# Substitutions in a minibinder against the bacterial ribonuclease VapC

Target, VapC: MIAEAFLDTNILLYACSAAPDDAEKKARATDLILTTRFALSSQVLQEFIANALRKPALGISESGIDATLELATHAPVKPVDLELIIRAVALRRRFQISHWDATIVAAAQALGCETLYSEDLSHGQDFEGLRVINPFL

Starting binder: NLSPATAEWQLKIIKILLKLQLADLKEIAKKGKGKKGKKVIKVKKKVAELIEKRYYEVLEEEKKAQ

In silico complex, binder last:
Amino acid sequence: MIAEAFLDTNILLYACSAAPDDAEKKARATDLILTTRFALSSQVLQEFIANALRKPALGISESGIDATLELATHAPVKPVDLELIIRAVALRRRFQISHWDATIVAAAQALGCETLYSEDLSHGQDFEGLRVINPFL
Amino acid sequence: NLSPATAEWQLKIIKILLKLQLADLKEIAKKGKGKKGKKVIKVKKKVAELIEKRYYEVLEEEKKAQ
Repeated sequence: MIAEAFLDTNILLYACSAAPDDAEKKARATDLILTTRFALSSQVLQEFIANALRKPALGISESGIDATLELATHAPVKPVDLELIIRAVALRRRFQISHWDATIVAAAQALGCETLYSEDLSHGQDFEGLRVINPFL
Repeated sequence: NLSPATAEWQLKIIKILLKLQLADLKEIAKKGKGKKGKKVIKVKKKVAELIEKRYYEVLEEEKKAQ
């Protein structure tokens, strides 16, 4: 696989946020996008769009959404299909995490990523060679 | 055999992030000059510096590949 790191949804949200309280996380998320060979999944993109539309305080414009989708055309994007969902169910049972978190982990594993950048999963946790890093600590 | 394509890919990412900087300018104007406006301007400068640094790193990497 050509990707080194998988980006969870909050990385994209912070990179696009115009909220003043997000300023430091925006800078860190932008740096990750600039400096990593990143990958995404269809779930991450769907969650990004849903949050951008539902949270006007983030100030993410339609042109910000368009730019994020353009960014995604240059990275691996793992579709969430039945095979991935079955893997996510097994991960949920084994690691006792939420199903949605398990689907994120499954996508990152399927793409062969070494790192999952996530604010919400436990920093330092290892999922069979996929290491979670919270980049905001 | 993706070395030149890698540099081109990285420059595309830089261009897209510059488009996001333009989208942010309208929100900065809405915030005005108060304490929150100064914080947004500081973040804008920091993000622009990160993008500029990456631009020159990509150019240097391209020179080494030649």

All structures and binding outcomes here are computed predictions, and none has been checked by experiment.

## Contacts from the end of binder helix 1 and from helix 2

Design 1 introduced D24Y into helix 1 of the starting binder, and predicted affinity rose. The aspartate had formed a salt bridge with target K26, whereas the tyrosine lay against both K26 and target A18. Covering a methyl group and the aliphatic part of a lysine was probably worth more than an exposed charge pair. Although binder V47 lost touch with target T30, this design became the baseline, the best so far, on which further substitutions were made.

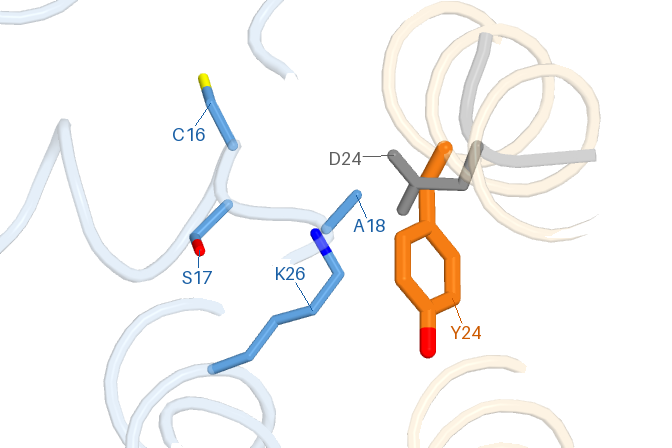
D24Y near target A18 and K26, with the old side chain in gray, the new one in orange and target residues in blue. In every panel, a dashed line is a polar contact in that particular model; the discussion ignores those that don't recur across predictions.

With K39N+L50M+I51A, all in helix 2, the modelled interface of design 2 deteriorated sharply. In the baseline, binder K39 had rested on target A23, L50 had covered target A27 and D31, and I51 had grazed target L34. The variant could not be placed reliably, so its contacts were unknown. Shortening two of these side chains may have removed nonpolar support, but no single substitution could be blamed.

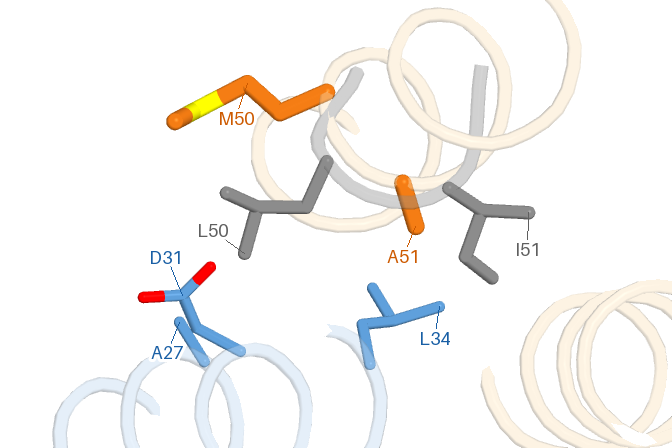
L50M+I51A overlaid on the earlier design's pose, with target A27, D31 and L34.

Design 3 carried E27L alone, and predicted affinity fell. Near the end of helix 1, the glutamate had lain against target G59 and S61. The leucine met target A18 instead, and binder K12 gained contact with target H74. An exposed backbone and a serine plausibly suited a polar side chain better than a branched hydrocarbon.

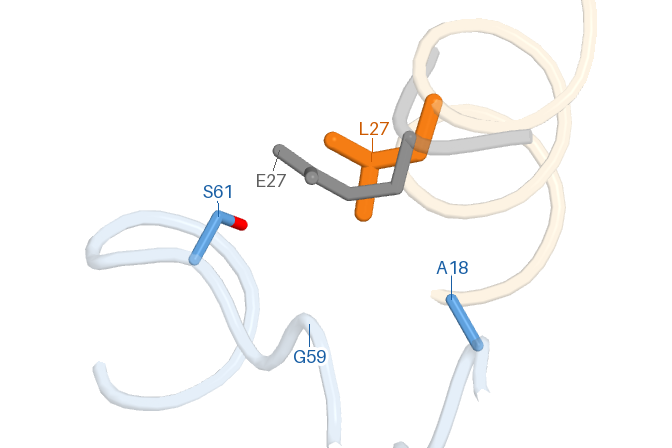
E27L beside target A18, G59 and S61.

E27F, in design 4, also lowered predicted affinity. The ring reached target A18 while retaining G59, though not S61, and binder K12 again met target H74. Two hydrophobic residues of different shape had now fared worse than glutamate, suggesting a preference for polarity here. Design 1 remained the baseline.

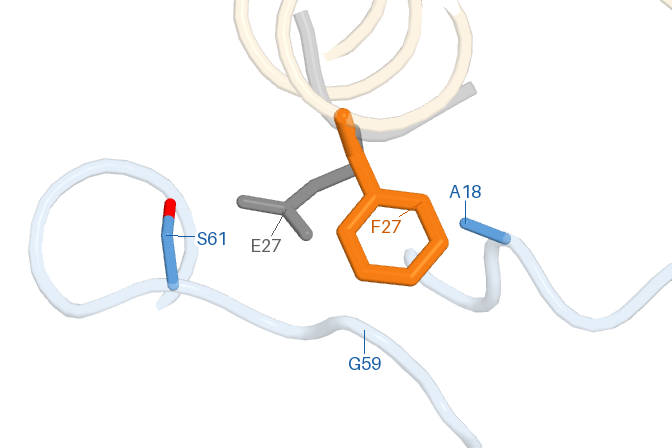
E27F beside target A18, G59 and S61.

## The target surface from C16 to T36

Design 5 combined Q10M+L20Y+L50R, and the modelled interface deteriorated. In helix 1, M10 reached target T35 and T36, where the glutamine had made no lasting contact. Y20 kept the leucine's contacts with target G64 and A67 but exchanged C16 for S63. In helix 2, R50 formed a salt bridge with target D31 and gave up A27.

Elsewhere, binder T6 and W9 gained contacts, while binder L17, Y24 and K36 lost target I33, K26 and P20, respectively. The tyrosine may have been too large for a site suited to leucine, although its effect was not isolated.

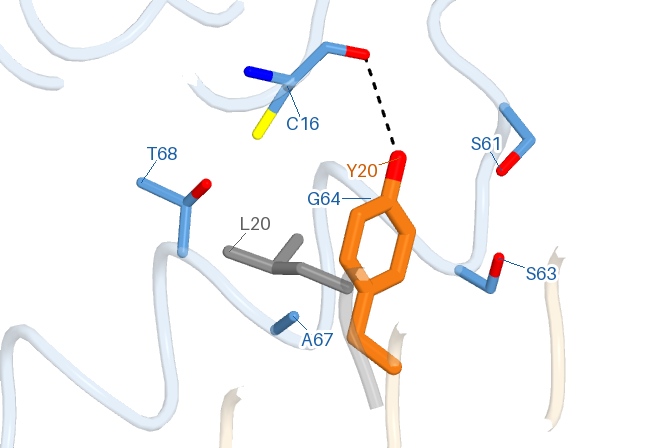
L20Y among target C16, S61, S63, G64, A67 and T68.

Predicted affinity fell steeply in design 6, which carried K39W+R54L in helix 2. Binder K39 had contacted target A23, while R54 had lain against target L34 and hydrogen-bonded to its backbone. No dependable binding geometry emerged for the variant. A leucine side chain cannot supply that bond, and tryptophan may have crowded the surface around A23, so either could have contributed.

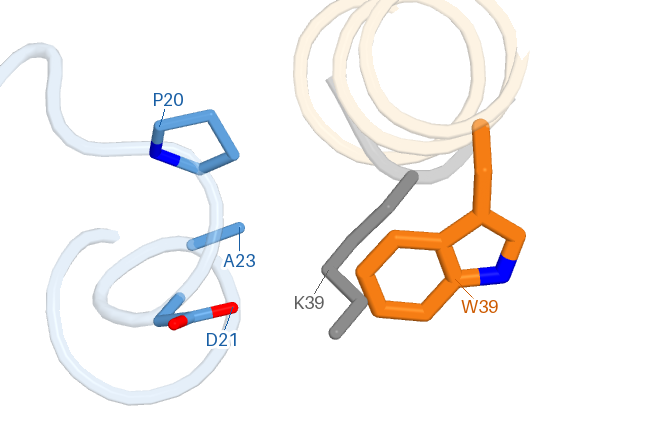
K39W overlaid on the earlier design's pose, near target P20, D21 and A23.

Design 7 introduced K35M+K36Y+V47I along helix 2, and the modelled interface improved. The valine had touched target A27, and the isoleucine, one carbon larger, also reached target K26. M35 brushed target P20, where the lysine had made no regular contact. Y36 had no consistent partner in this model, giving up the lysine's contact with P20 and its salt bridge to target D21. Binder K12 and E27 gained target H74 and A18, respectively.

Fuller packing at position 47 was a plausible explanation, but was not tested separately. All three substitutions entered the baseline.

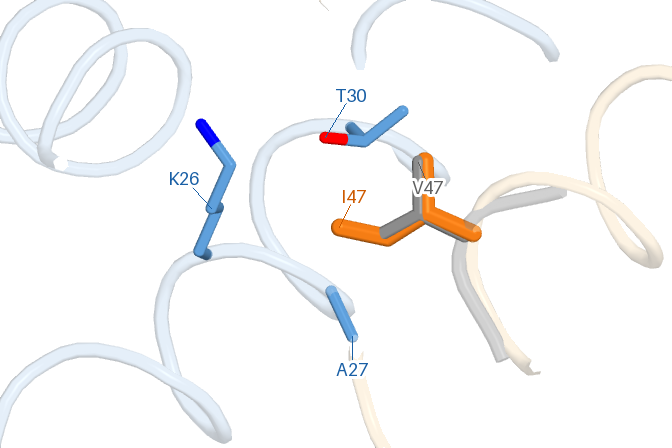
V47I beside target K26, A27 and T30.

In design 8, Q10R+Y56K lowered predicted affinity. Binder Q10 had only skimmed target L34, whereas the arginine hydrogen-bonded to the backbone of L34 and T35 and leaned against T35. Position 56, in helix 2, stayed clear of the target with either residue.

Binder R54 lost its own bond to the L34 backbone and paired with target D31 instead, so the arginines may have competed for the same stretch of backbone. Binder K46 gained a salt bridge to target E24, and K39 took over from V40 at target P20. The added polar contacts brought no net benefit.

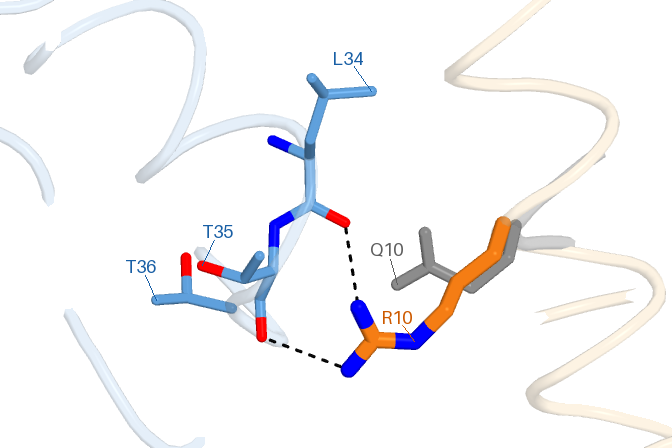
Q10R beside target L34, T35 and T36.

## Binder helix 1 and the patch around target F38, L71 and H74

With I13L+V58A, the modelled interface of design 9 deteriorated severely. Binder I13 had sat among target I33, F38 and L71. The leucine retained L71 and touched target H74, but lost I33 and F38. Position 58, in helix 2, did not engage the target before or after. Binder W9, Q10 and K39 picked up contacts, while V40 lost target P20, I51 lost target L34, and R54 lost its backbone hydrogen bond.

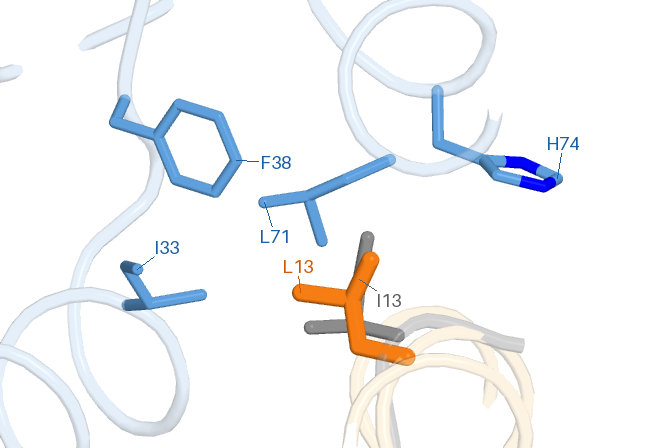
I13L among target I33, F38, L71 and H74.

Design 10 carried I13L by itself, and predicted affinity again fell sharply. The model gave no trustworthy placement of the binder, showing that this substitution sufficed for a large loss without V58A. Leucine and isoleucine have the same composition but branch at different carbons. The nonpolar patch of target I33, F38 and L71 therefore appeared to select for shape as well as hydrophobicity.

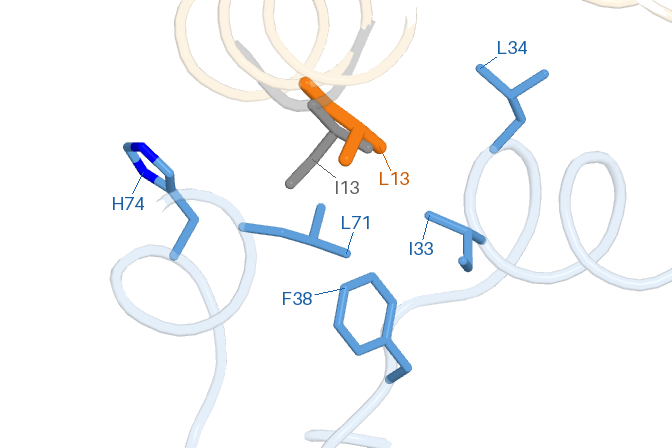
I13L with target I33, L34, F38, L71 and H74.

The modelled interface deteriorated in design 11, which combined W9N+V43W+R54T. Binder W9 had covered target R37 and F38 and hydrogen-bonded to the backbone of target H74. The asparagine gave up that packing but bonded to both the backbone and side chain of H74. In helix 2, W43 extended the valine's contact with target A23 to E24 and A27, while T54 still touched target L34 but lacked the arginine's backbone bond. Binder I13 lost F38 and I51 lost L34, leaving several possible causes.

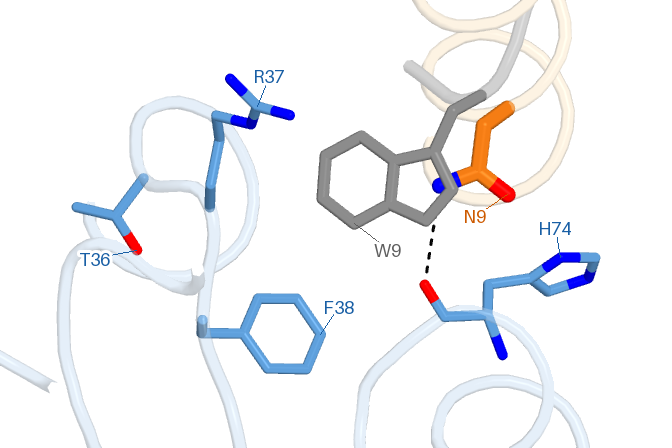
W9N near target T36, R37, F38 and H74.

Design 12 paired W9N with K63A, and predicted affinity rose. N9 again traded the tryptophan's packing for hydrogen bonding to both parts of target H74, and this time also nestled against it. Binder I13 gained H74, and K39 formed a salt bridge with target E24. Position 63, in helix 2, stayed away from the target.

A compact amide apparently suited the histidine, though an indirect contribution from K63A could not be excluded. The loss in design 11 thus more likely involved V43W or R54T. W9N+K63A was carried into the baseline.

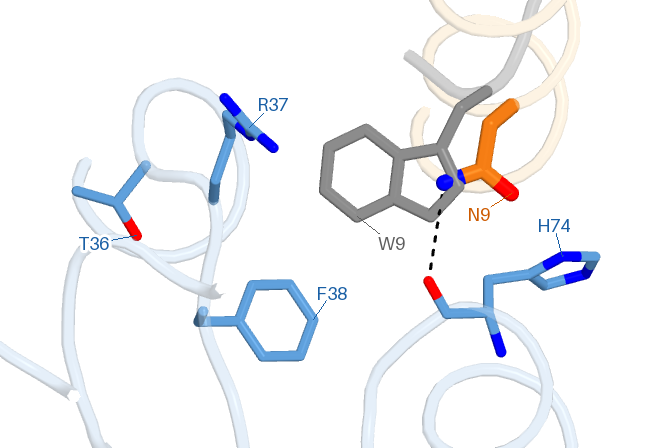
W9N with target H74 and the nearby T36, R37 and F38.

N1S+I14V+K38R left the predicted affinity of design 13 essentially unchanged. At the binder's N-terminus, the serine lost a faint contact with target R37. Position 14, in helix 1, grazed target L34 as either isoleucine or valine, and position 38, in helix 2, remained unengaged. Binder K39 lost its salt bridge and I51 lost L34, with little apparent cost. These conservative substitutions at peripheral positions were not retained.

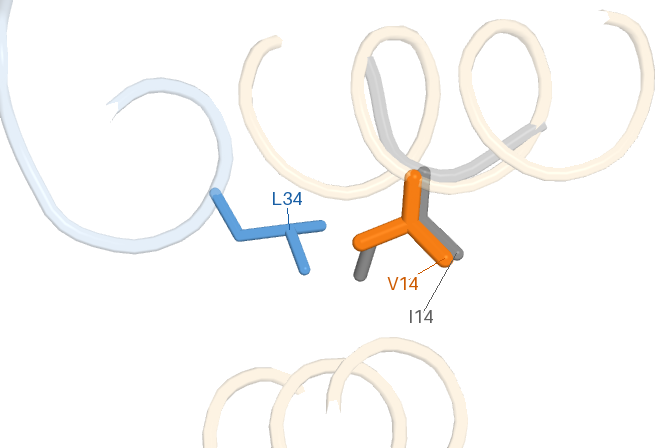
I14V beside target L34.

Design 14 carried L17R+L50N, and the modelled interface deteriorated drastically. Binder L17, in the middle of helix 1, had packed against target I33 and L34, and L50 had rested against target D31. The variant's position on the target was uncertain. Placing a charge against aliphatic side chains was a likely cost, although the shorter, polar N50 may have added to it.

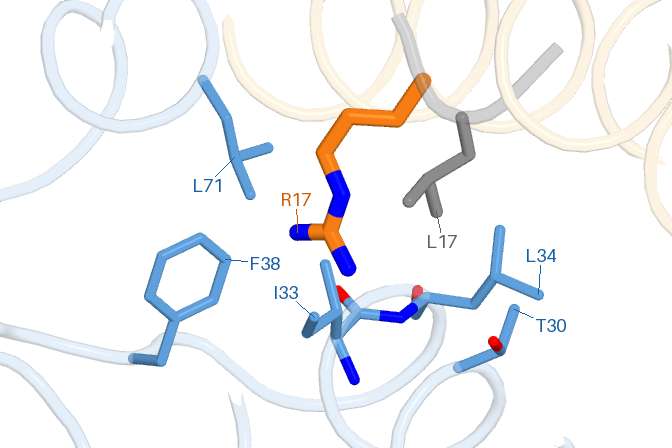
L17R overlaid on the earlier design's pose, with target T30, I33, L34, F38 and L71.

## The edges and center of the interface

Predicted affinity rose with T6D+E27Q+I28T in design 15. Early in helix 1, D6 formed a salt bridge with target R37, where the threonine had had no stable partner in the baseline. At the other end, Q27 kept the glutamate's contact with target A18 and hydrogen-bonded to the backbone of target G59. Unlike a carboxylate, its amide can donate a hydrogen bond. T28 lightly touched A18, which the isoleucine had not regularly reached.

Complementary polar groups at both ends of the helix probably outweighed the loss of the salt bridge between binder K39 and target E24. The three substitutions entered the baseline together, with their individual contributions unresolved.

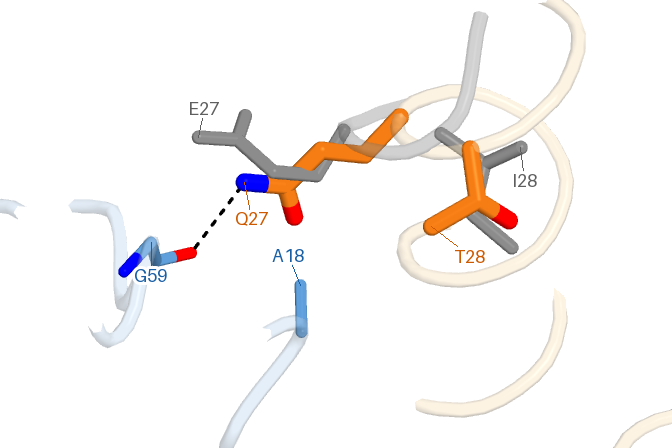
E27Q+I28T beside target A18 and G59.

Design 16 introduced L17F+K39D+V43M, and predicted affinity fell steeply. Binder L17 had contacted target I33 and L34, while K39 and V43 had both met target A23. No reliable complex was obtained. Phenylalanine preserved hydrophobicity but may have fitted poorly, and D39 could have been repelled by the nearby target D21 and E24. The longer M43 was another possible contributor.

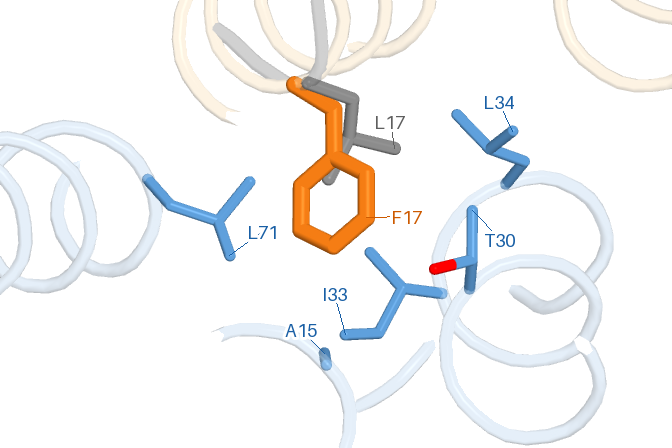
L17F among target A15, T30, I33, L34 and L71.

With Y36V+V43L+R54E along helix 2, the modelled interface of design 17 deteriorated greatly, and the binder's placement was left in doubt. In the baseline, Y36 had come to lie against target P20 and D21 and to hydrogen-bond to D21, which valine cannot do. V43L enlarged the side chain facing target A23. R54E removed the donor to the target L34 backbone and put a negative charge near target D31. Any of these could have mattered.

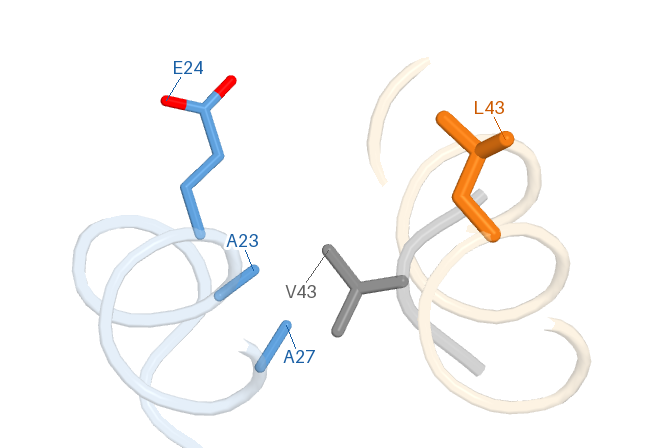
V43L overlaid on the earlier design's pose, near target A23, E24 and A27.

The single substitution I13K caused a large fall in predicted affinity in design 18. The isoleucine had been seated among target F38, L71 and H74, whereas the lysine variant had no well-defined binding mode. A flexible, charged side chain was presumably a poor match for this largely nonpolar site, which had not accepted even leucine.

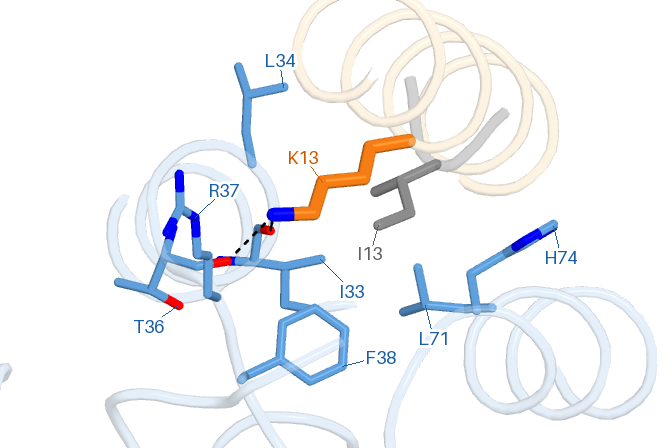
I13K near target I33, L34, F38, L71 and H74.

Design 19 carried Q27E+G37F, and the modelled interface deteriorated. The restored glutamate still touched target A18 but lacked the hydrogen bond to the target G59 backbone. Position 37, in helix 2, made no persistent target contact as glycine or phenylalanine. The result was consistent with a benefit from the amide, although replacing glycine could also have affected the binder's own structure.

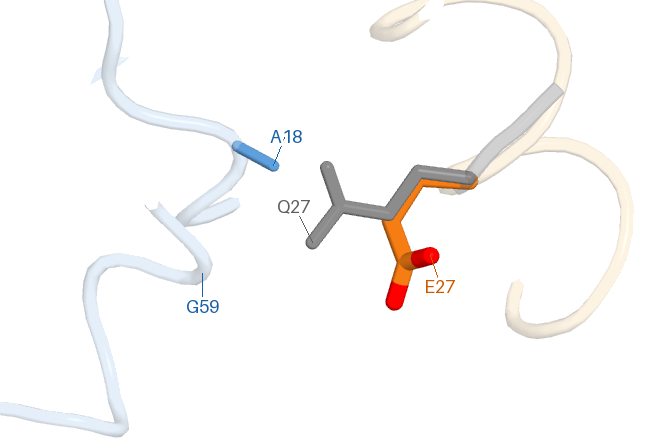
Q27E beside target A18 and G59.

## The resulting interface

Design 15 was the best overall, with a confidently modelled interface and a predicted affinity far above that of the starting binder. It carried T6D+W9N+D24Y+E27Q+I28T+K35M+K36Y+V47I+K63A.

Final binder: NLSPADAENQLKIIKILLKLQLAYLKQTAKKGKGMYGKKVIKVKKKIAELIEKRYYEVLEEEAKAQ

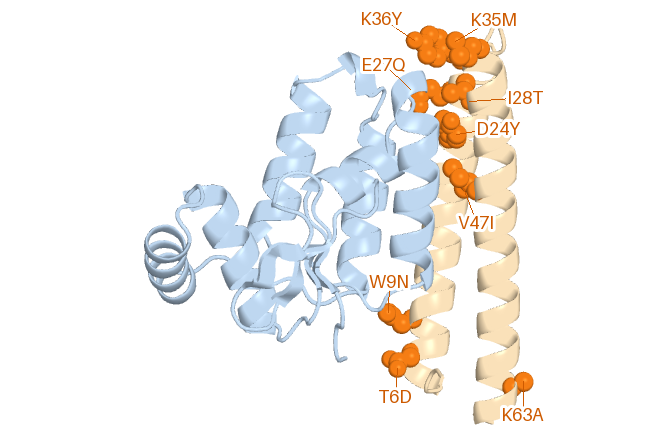
The whole final complex, with the target in pale blue, the binder in pale orange and side chains that differ from the start as orange spheres.

The predictions favored an aliphatic center on binder helix 1. Isoleucine at position 13, against target F38, L71 and H74, was the clearest requirement. Binder L17 covered target I33 and L34, and L20 met target C16 and A67, with replacements at both tested only in combinations. Binder I16 and the salt bridge from K19 to target E70 were never varied.

Around this center, the favored designs had an aromatic residue at binder position 24, over target A18 and K26, the only gain traced to a single substitution. They also had an acid at position 6 for target R37, a small amide at 9 for target H74, and a longer amide at 27 for the target G59 backbone.

On helix 2, the predictions favored Y36 at target P20 and D21, K39 and a compact V43 at target A23, and I47 at target K26 and A27. Binder L50 and I51 continued this face toward target D31 and L34, and R54 supplied a hydrogen bond to the L34 backbone. All of these preferences rested on grouped substitutions.

The predictions argued against altered branching or charge at binder position 13 and hydrophobic residues at 27. Less directly, they disfavored charge or extra bulk at 17, a large ring at 20, and replacement of K39, V43, L50 or R54.